The target is an ANTAR domain-containing protein from Actinokineospora.

Target sequence: MPPAARQANTPDPRQITEDACCALVGAHTTIGADVVTAVVLQAAGELVNRARAPEEFRRLLHRRATARLAAMTGVLTPIKSG

Starting antibody Fv, numbered sequentially along each chain: VH: EVQLVQSGAEVKKPGSSVKVSCKASGGTFRYYAYSWVRQAPGQGLEWMGAIIPVNGITNYAQKFQGRVTITADESTSTAYMELSSLRSEDTAVYYCARGFDIGGSANYWGQGTLVTVSS VL: NFMLTQPHSVSESPGKTVTISCTRSSGDIEDYYVQWYQQRPGSAPTTVIYEDDFRSSGVPDRFSGSIDSSSNSASLTISGLKTEDEADYYCQSFDSSLNEGIFGGGTKLTVL

Here is the predicted structure of the unmutated complex.
């Protein structure tokens, strides 16, 4: 009898957060990797019990972390609506 | 838990300067933005400026440009606001606040520091 | 210069719902996050809502934030009003033309 196959393919919040860290460190090379990682971890901690689904968590994490990283340049840029 | 503890109340004469401190605990100091906000008696909140300690970038309200200096010391997890050329209308409670951006967002607030400027 | 306009005061009965508006006079409300702060008399402000609609830790879920692009405004909604909700409420956002944080004028909430 197969196990619940859905379980094997559902990414957990930790994996989504690690993927976001890797992506955003690569996208923000003028900001130190430790700073990018801290920003992503902070946003992930705020979202982990708020998002209803893994894809929602991924989108909100990326959007909020990106907005915060942009703000660190001393000029705030408009938040883009999805 | 995150705490922002400010220095004690000050009484100053016109023309002098005041430097208020804000010690942060319960988190990693260098990765947040720290704003200074004041409130004159019976009035609303007024943003003065902010700093991001990790890169030292500051942003000051035009009204205070030239009179305000905001600094941070990572070794003590302390932000500072210095206001020079004090006038009686600078009498206010001065708050530090921690947020995520140089534009003045705040999630946590200090207890406030009353600065009284009297002749 | 842009303004964040709030009503001077609002009042409502315990158990009811109140909405406090914050209207941006120029530029788009959607472009920059809105925060909401509560200040009880004699106390420091506390954050109730940040980044448009996130509740700060310890804030009851009867507090909610929202954005309405058609009226270019943000709103703080408090349901199940309690007497302890009586306070001044400030919205805050960013003025890109001045490169400054800007507060609304504040709203005194009275719970009758």
């Amino acid at each position: 009898m197969p196990p619940a196959a859905r379980q094997a393919n559902t990414p957990d919040p930790r994996q989504i957060t690690e993927d976001a860290c890797c992506a955003l460190v690569g996208a923000h090379t003028t900001i130190g990797a430790d700073v990018v990682t801290a920003v992503v971890l902070q946003a992930a901690g705020e979202l982990v019990n708020r998002a209803r689904a893994p894809e929602e968590f991924r989108r909100l994490l990326h959007r909020r972390a990106t907005a915060r990283l942009a703000a660190m340049t001393g000029v705030l840029t408009p938040i883009k609506s999805g | 838990e995150v705490q922002l503890v400010q220095s004690g109340a000050e009484v100053k004469k016109p023309g002098s300067s005041v430097k208020v401190s804000c010690k942060a605990s319960g988190g990693t100091f260098r990765y947040y933005a720290y704003s200074w906000v004041r409130q004159a008696p019976g009035q609303g909140l007024e943003w003065m400026g902010a700093i991001i300690p990790v890169n030292g970038i500051t942003n000051y309200a035009q009204k205070f440009q030239g009179r305000v200096t905001i600094t941070a010391d990572e070794s003590t997890s302390t932000a500072y606001m210095e206001l020079s050329s004090l006038r009686s209308e600078d009498t206010a409670v001065y708050y530090c606040a921690r947020g995520f951006d140089i534009g003045g967002s705040a999630n946590y607030w200090g207890q406030g520091t009353l600065v009284t400027v009297s002749s | 210069n842009f303004m964040l306009t709030q009503p001077h005061s609002v009042s409502e009965s315990p158990g009811k719902t109140v909405t406090i508006s914050c209207t941006r006079s120029s530029g788009d409300i959607e472009d920059y996050y809105v925060q909401w702060y509560q200040q009880r008399p004699g106390s420091a402000p506390t954050t109730v809502i940040y980044e448009d609609d996130f509740r700060s830790s310890g804030v009851p879920d009867r507090f909610s934030g929202s954005i309405d692009s058609s009226s270019n405004s943000a709103s703080l909604t408090i349901s199940g009003l309690k007497t302890e909700d009586e306070a001044d409420y400030y919205c805050q956002s960013f003025d890109s033309s001045l490169n400054e944080g800007i507060f609304g004028g504040g709203t005194k909430l009275t719970v009758l």

All structures and effects on binding here are computed, not measured.

Round 1 makes two light chain changes, Y33I in CDR-L1 and R55N in CDR-L2. The variant is predicted to leave the antibody less able to bind. In the starting design, light Y33 rests against the target's I79, and light R55 grazes the target's R50. The variant has no reliable modelled pose, so there are no new contacts to explain the loss. The starting design remains the parent sequence.

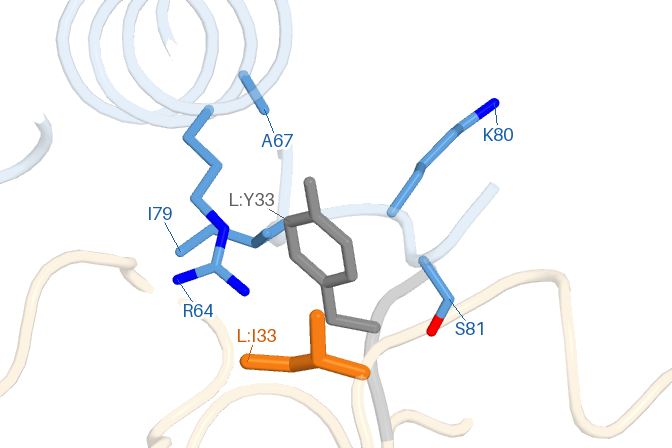
Light Y33I near target R64, I79 and K80, with the old side chain in gray, the new one in orange and target residues in blue. Each close-up shows one of several predicted models, with close polar atoms joined by dashes; some don't hold up in repeat predictions, and the text doesn't count them.

Round 2 pairs light Y50A, in the framework, with light F54D, in CDR-L2. The variant is predicted to perform on par with the parent sequence. Alanine gives up the tyrosine's packing and hydrogen bond with target E46. At light 54, packing against target L47, R50 and R64 gives way to salt bridges with those arginines. The new charge pairing may offset the lost contacts. Neither change is kept.

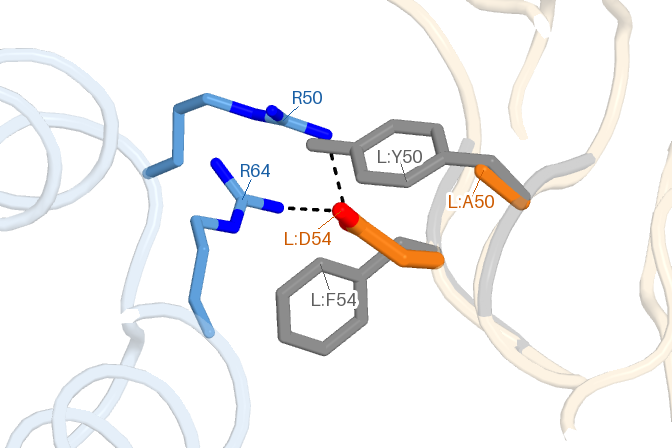
Light F54D and Y50A beside target R50 and R64, with the old binder laid onto the new pose.

Round 3 tries light D31Y in CDR-L1, and its predicted effect on binding is neutral. The tyrosine still lies against target P78 and also reaches K80, while neighboring light Y32 loses touch with target T77. The hydrogen bond to target I79 survives. It runs from backbone to backbone, which may be why such a different side chain is tolerated. The parent sequence stands.

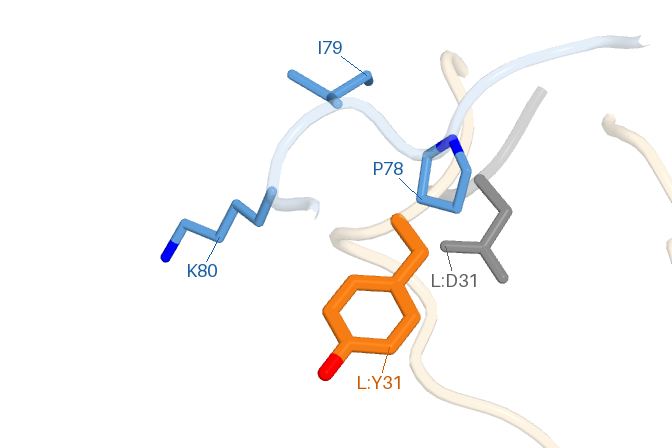
Light D31Y beside target P78, I79 and K80.

Given heavy I52F, the CDR-H2 change in round 4, the model expects improved binding. The isoleucine touches only M72 on a target helix, whereas phenylalanine covers A71 as well. Alanine and methionine offer a nonpolar surface, and a broad aromatic ring probably buries more of it. Heavy I52F joins the parent sequence.

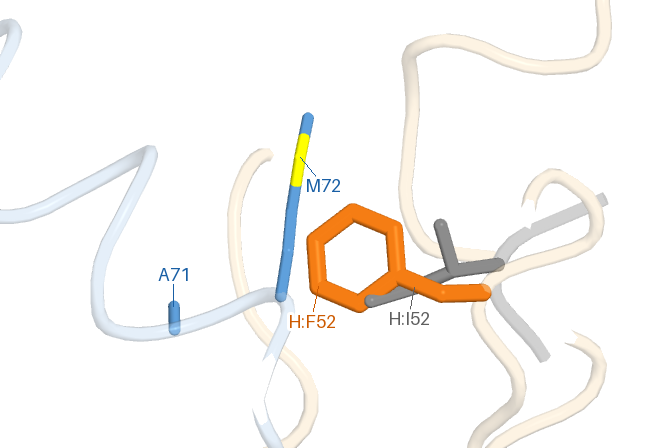
Heavy I52F beside target A71 and M72.

Round 5 brings heavy F100V in CDR-H3, and here is the call: predicted binding is sharply down. The phenylalanine lies against target R68, and an aromatic face is a good partner for arginine's long chain and flat charged tip. Valine may be too short to stand in for it, though the variant yields no trustworthy pose to check this against. Heavy F100 stays.

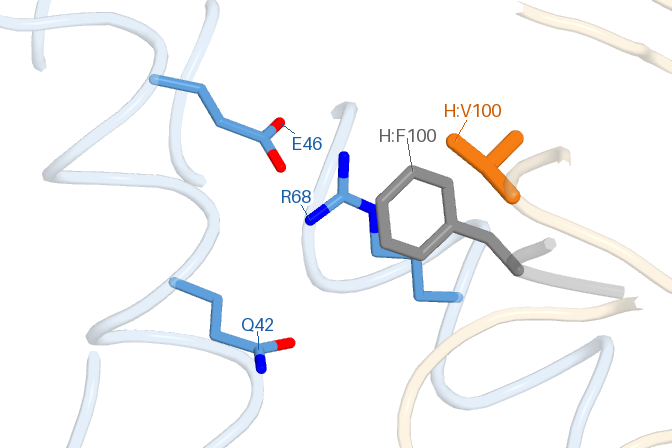
Heavy F100V with target Q42, E46 and R68.

Round 6 makes heavy Y31I in CDR-H1. As I read the prediction, this is a gain for binding. The tyrosine sits against target V35 and A38, and isoleucine shifts the contact along that helix to A38 and V39. A compact, branched hydrocarbon may fit among these small nonpolar residues better than a long ring with a polar tip. The change is carried forward.

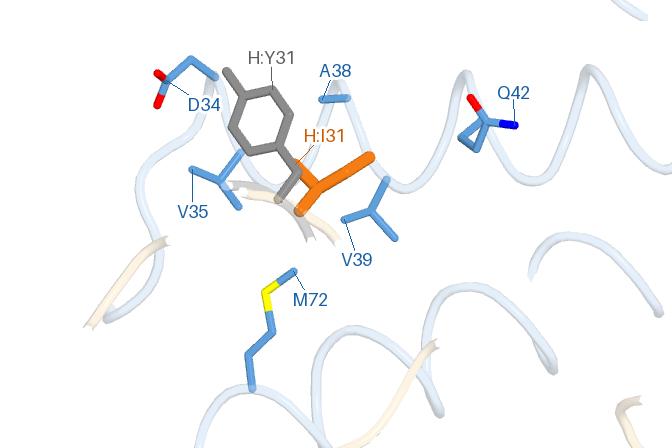
Heavy Y31I among target residues including V35, A38 and V39.

Round 7 combines light R55D in CDR-L2 with light F94Y in CDR-L3. The variant is predicted to leave the antibody better able to bind. Light 55 loses a backbone hydrogen bond with target R50 and now only brushes it, while either ring at light 94 rests on target L76.

Elsewhere, heavy F100 picks up target Q42, and light E30 gains packing and a salt bridge with target K80. Light E51 escapes the like charge of target E46 but loses its salt bridge to target R64, and light Y50 loses its hydrogen bond to target E46. Swapping a positive charge for a negative one near the target's arginines may help, but neither change can be credited alone. Both enter the parent sequence.

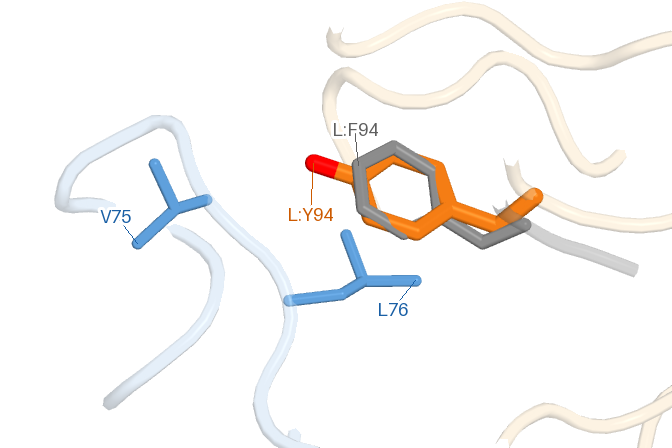
Light F94Y beside target V75 and L76.

In round 8, the light D53Q variant is predicted to perform about as well as the parent sequence. This CDR-L2 aspartate forms salt bridges with target R50 and R64, whereas neutral glutamine makes no lasting contact. Light E30 also stops packing against target K80. The bridges may be worth little overall, since charged groups must shed water to pair up. The change is not kept.

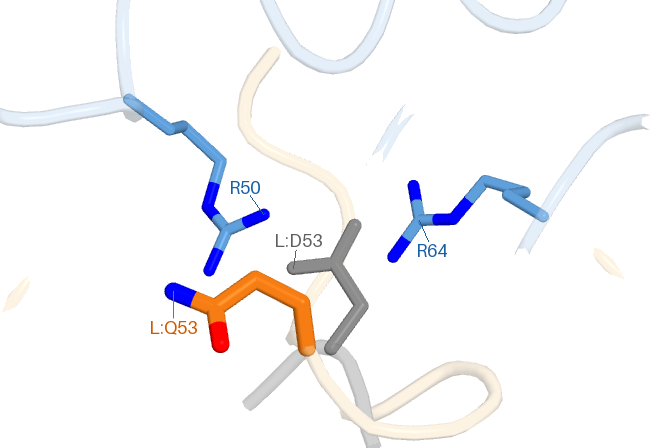
Light D53Q beside target R50 and R64.

Round 9 joins heavy F52S in CDR-H2 to heavy I102L in CDR-H3, and the computed effect on binding is unfavorable. Serine gives up the ring's hold on target A71 and M72. Leucine moves the contact at heavy 102 from target G74 to L76, adding a hydrogen bond between the backbones. Among other shifts, heavy D101 slides from target L76 to P78, and light E30 lets go of target K80. Losing the ring plausibly outweighs any gains, though the changes are not separated here. Both are dropped.

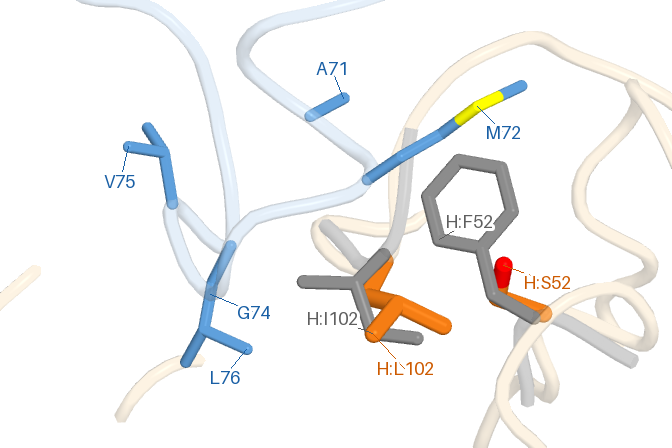
Heavy I102L and F52S with target A71, M72, G74 and L76.

Given heavy I31L and light D53N in round 10, the model expects diminished binding. Leucine keeps target A38 but misses V39, and asparagine forfeits the salt bridges to target R50 and R64. Nearby, light D52 loses target R63, while light D55 pairs with target R64 but approaches the like-charged E46. Since glutamine is tolerated at light 53, I suspect leucine's different branching, without being able to isolate it. The parent sequence stands.

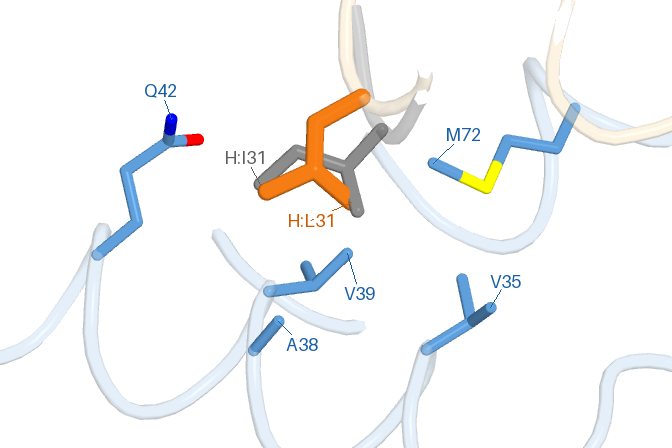
Heavy I31L among target residues including V35, A38 and V39.

For round 11, light E30W in CDR-L1, the call is that predicted binding is flat. The glutamate packs and pairs its charge with target K80, whereas tryptophan merely skims target I79. The salt bridge between light D52 and target R63 also disappears. These charge pairs seem dispensable, and the large ring finds little to cover. The change is left behind.

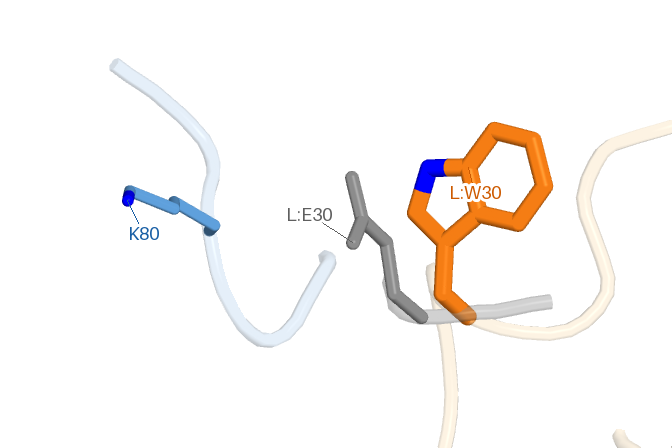
Light E30W beside target K80.

Round 12 tries heavy F52V, which I read as a large loss for predicted binding. Where phenylalanine spans target A71 and M72, valine hardly reaches M72. A new hydrogen bond from heavy N59 to the backbone of target G74 does not make up the difference. Being hydrophobic is apparently not enough here without the length to meet the helix. Heavy F52 stays.

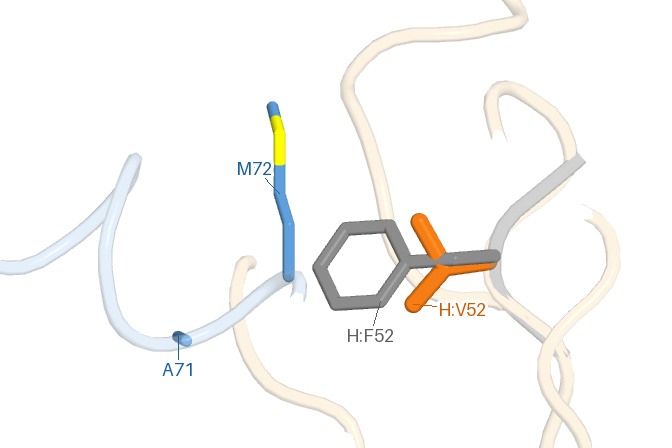
Heavy F52V beside target A71 and M72.

Round 13 pairs heavy F100Y in CDR-H3 with light D52S in CDR-L2. The variant is expected to leave the antibody less able to bind. Tyrosine retains target Q42 and R68 and adds packing and a hydrogen bond with E46, while serine loses the salt bridge to target R63. Light Y50 and E51 regain their bonds to target E46 and R64, respectively, but heavy I31 loses target V39 and heavy Y32 loses target Q42. The extra hydroxyl may shift the fit at CDR-H1's expense, although the serine could also contribute. Neither change is kept.

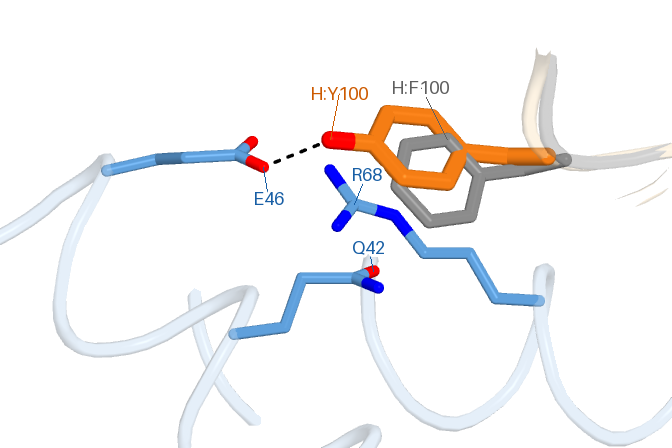
Heavy F100Y with target Q42, E46 and R68.

In round 14, the light Y33V variant performs level with the parent sequence in the prediction. The tyrosine's packing against target I79 dwindles to a glancing touch with valine. Heavy N59 gains a hydrogen bond to the backbone of target G74, and light D52 loses its pairing with target R63. This CDR-L1 position does not seem to require a ring, but valine offers no advantage and is not adopted.

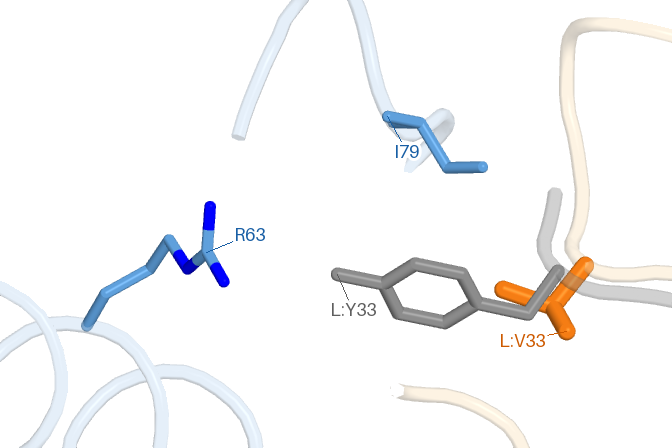
Light Y33V with target R63 and I79.

Round 15 makes heavy F52I, restoring the starting residue, and the modelled effect on binding is unfavorable. Isoleucine holds target M72 but loses A71. Elsewhere, heavy I57 gains target G74 and light D52 parts from target R63. This mirrors round 4 in a different background, supporting the idea that the ring's wider coverage matters. The parent sequence keeps phenylalanine.

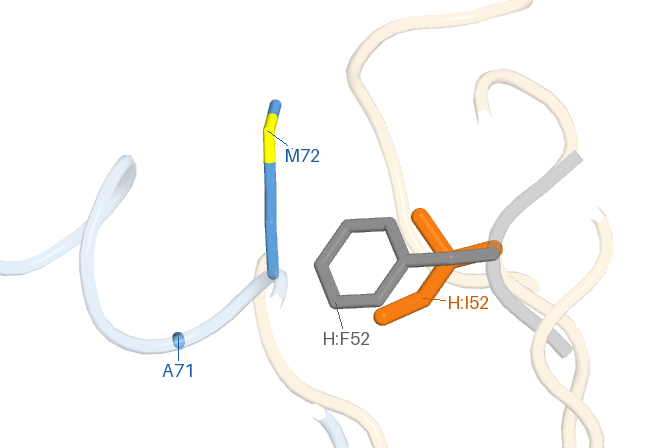
Heavy F52I beside target A71 and M72.

Round 16 combines heavy V54A in CDR-H2 with light Y33F in CDR-L1. Given these, the model expects weaker binding. Heavy 54 still touches target V35 despite its smaller side chain, and light 33 still touches target I79 without its hydroxyl. The contacts do not explain the loss, and both changes are dropped.

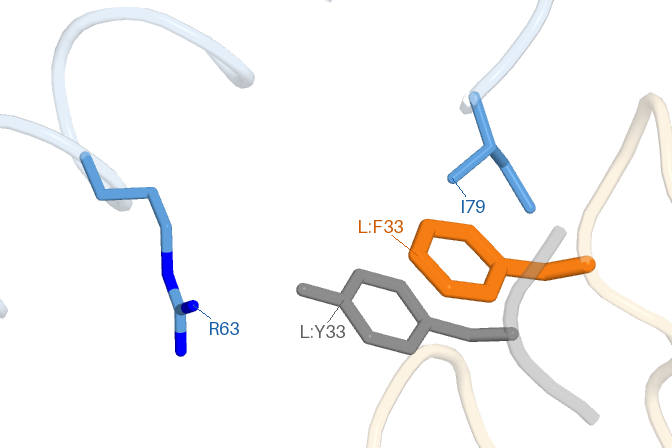
Light Y33F with target R63 and I79.

Round 17 makes light E30S and D31L, neighbors in CDR-L1. Here is the call: predicted binding is flat. Serine loses the salt bridge to target K80 and only brushes it and I79. Leucine adds packing against target P78 and preserves the backbone hydrogen bond to I79, while light N99 gains a hydrogen bond to the backbone of target G74. The gains and losses may cancel, and the parent sequence stands.

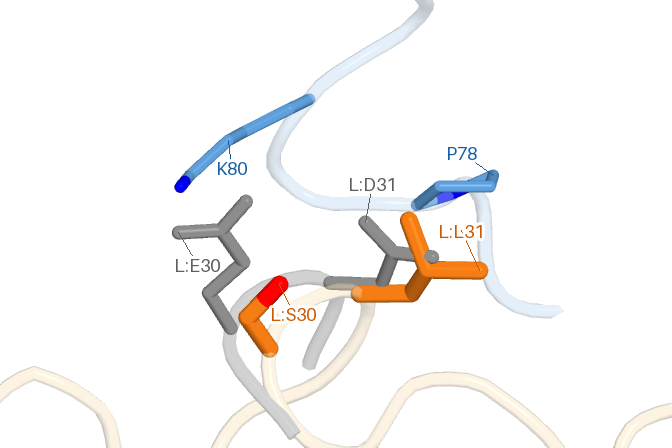
Light D31L and E30S beside target P78 and K80.

The best design overall comes from round 7 and carries heavy Y31I and I52F with light R55D and F94Y. It is predicted to bind far better than the starting design, with moderate confidence in its modelled interface.

Final sequence: VH: EVQLVQSGAEVKKPGSSVKVSCKASGGTFRIYAYSWVRQAPGQGLEWMGAIFPVNGITNYAQKFQGRVTITADESTSTAYMELSSLRSEDTAVYYCARGFDIGGSANYWGQGTLVTVSS VL: NFMLTQPHSVSESPGKTVTISCTRSSGDIEDYYVQWYQQRPGSAPTTVIYEDDFDSSGVPDRFSGSIDSSSNSASLTISGLKTEDEADYYCQSYDSSLNEGIFGGGTKLTVL

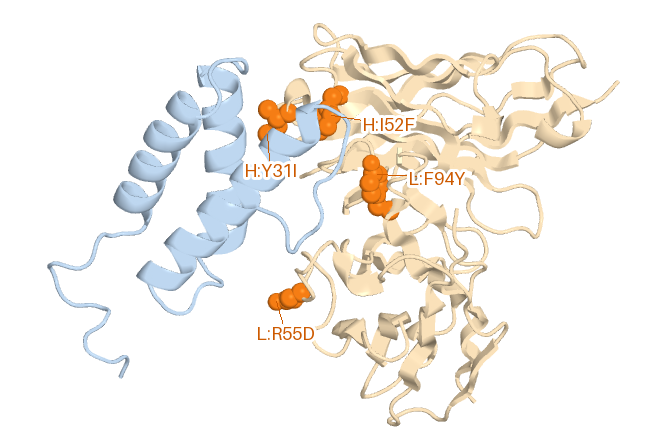
The whole final complex, with the target in pale blue, the binder in pale orange and the side chains that differ from the start as orange spheres.

So what does this target want? The predictions most clearly favor well-fitted hydrophobic side chains on the heavy chain: phenylalanine at heavy 52 across target A71 and M72, phenylalanine at heavy 100 against target Q42 and R68, and isoleucine at heavy 31 against target A38 and V39.

On the light chain, they favor D55 and Y94 taken together, the acid near target R50 and the ring on target L76. An acidic CDR-L2 faces the target's arginines, though the salt bridges from light 53 can go at little predicted cost. CDR-L1 follows the target loop from L76 to K80 and accepts varied side chains at light 30 and 31, with the backbone hydrogen bond to target I79 persisting.

Above all, the predictions argue against shrinking the rings at heavy 52 and 100. They also counsel caution with heavy L31, A54 and Y100, each seen only in a losing pair, and against trading close packing on the target's helices for an extra hydrogen bond.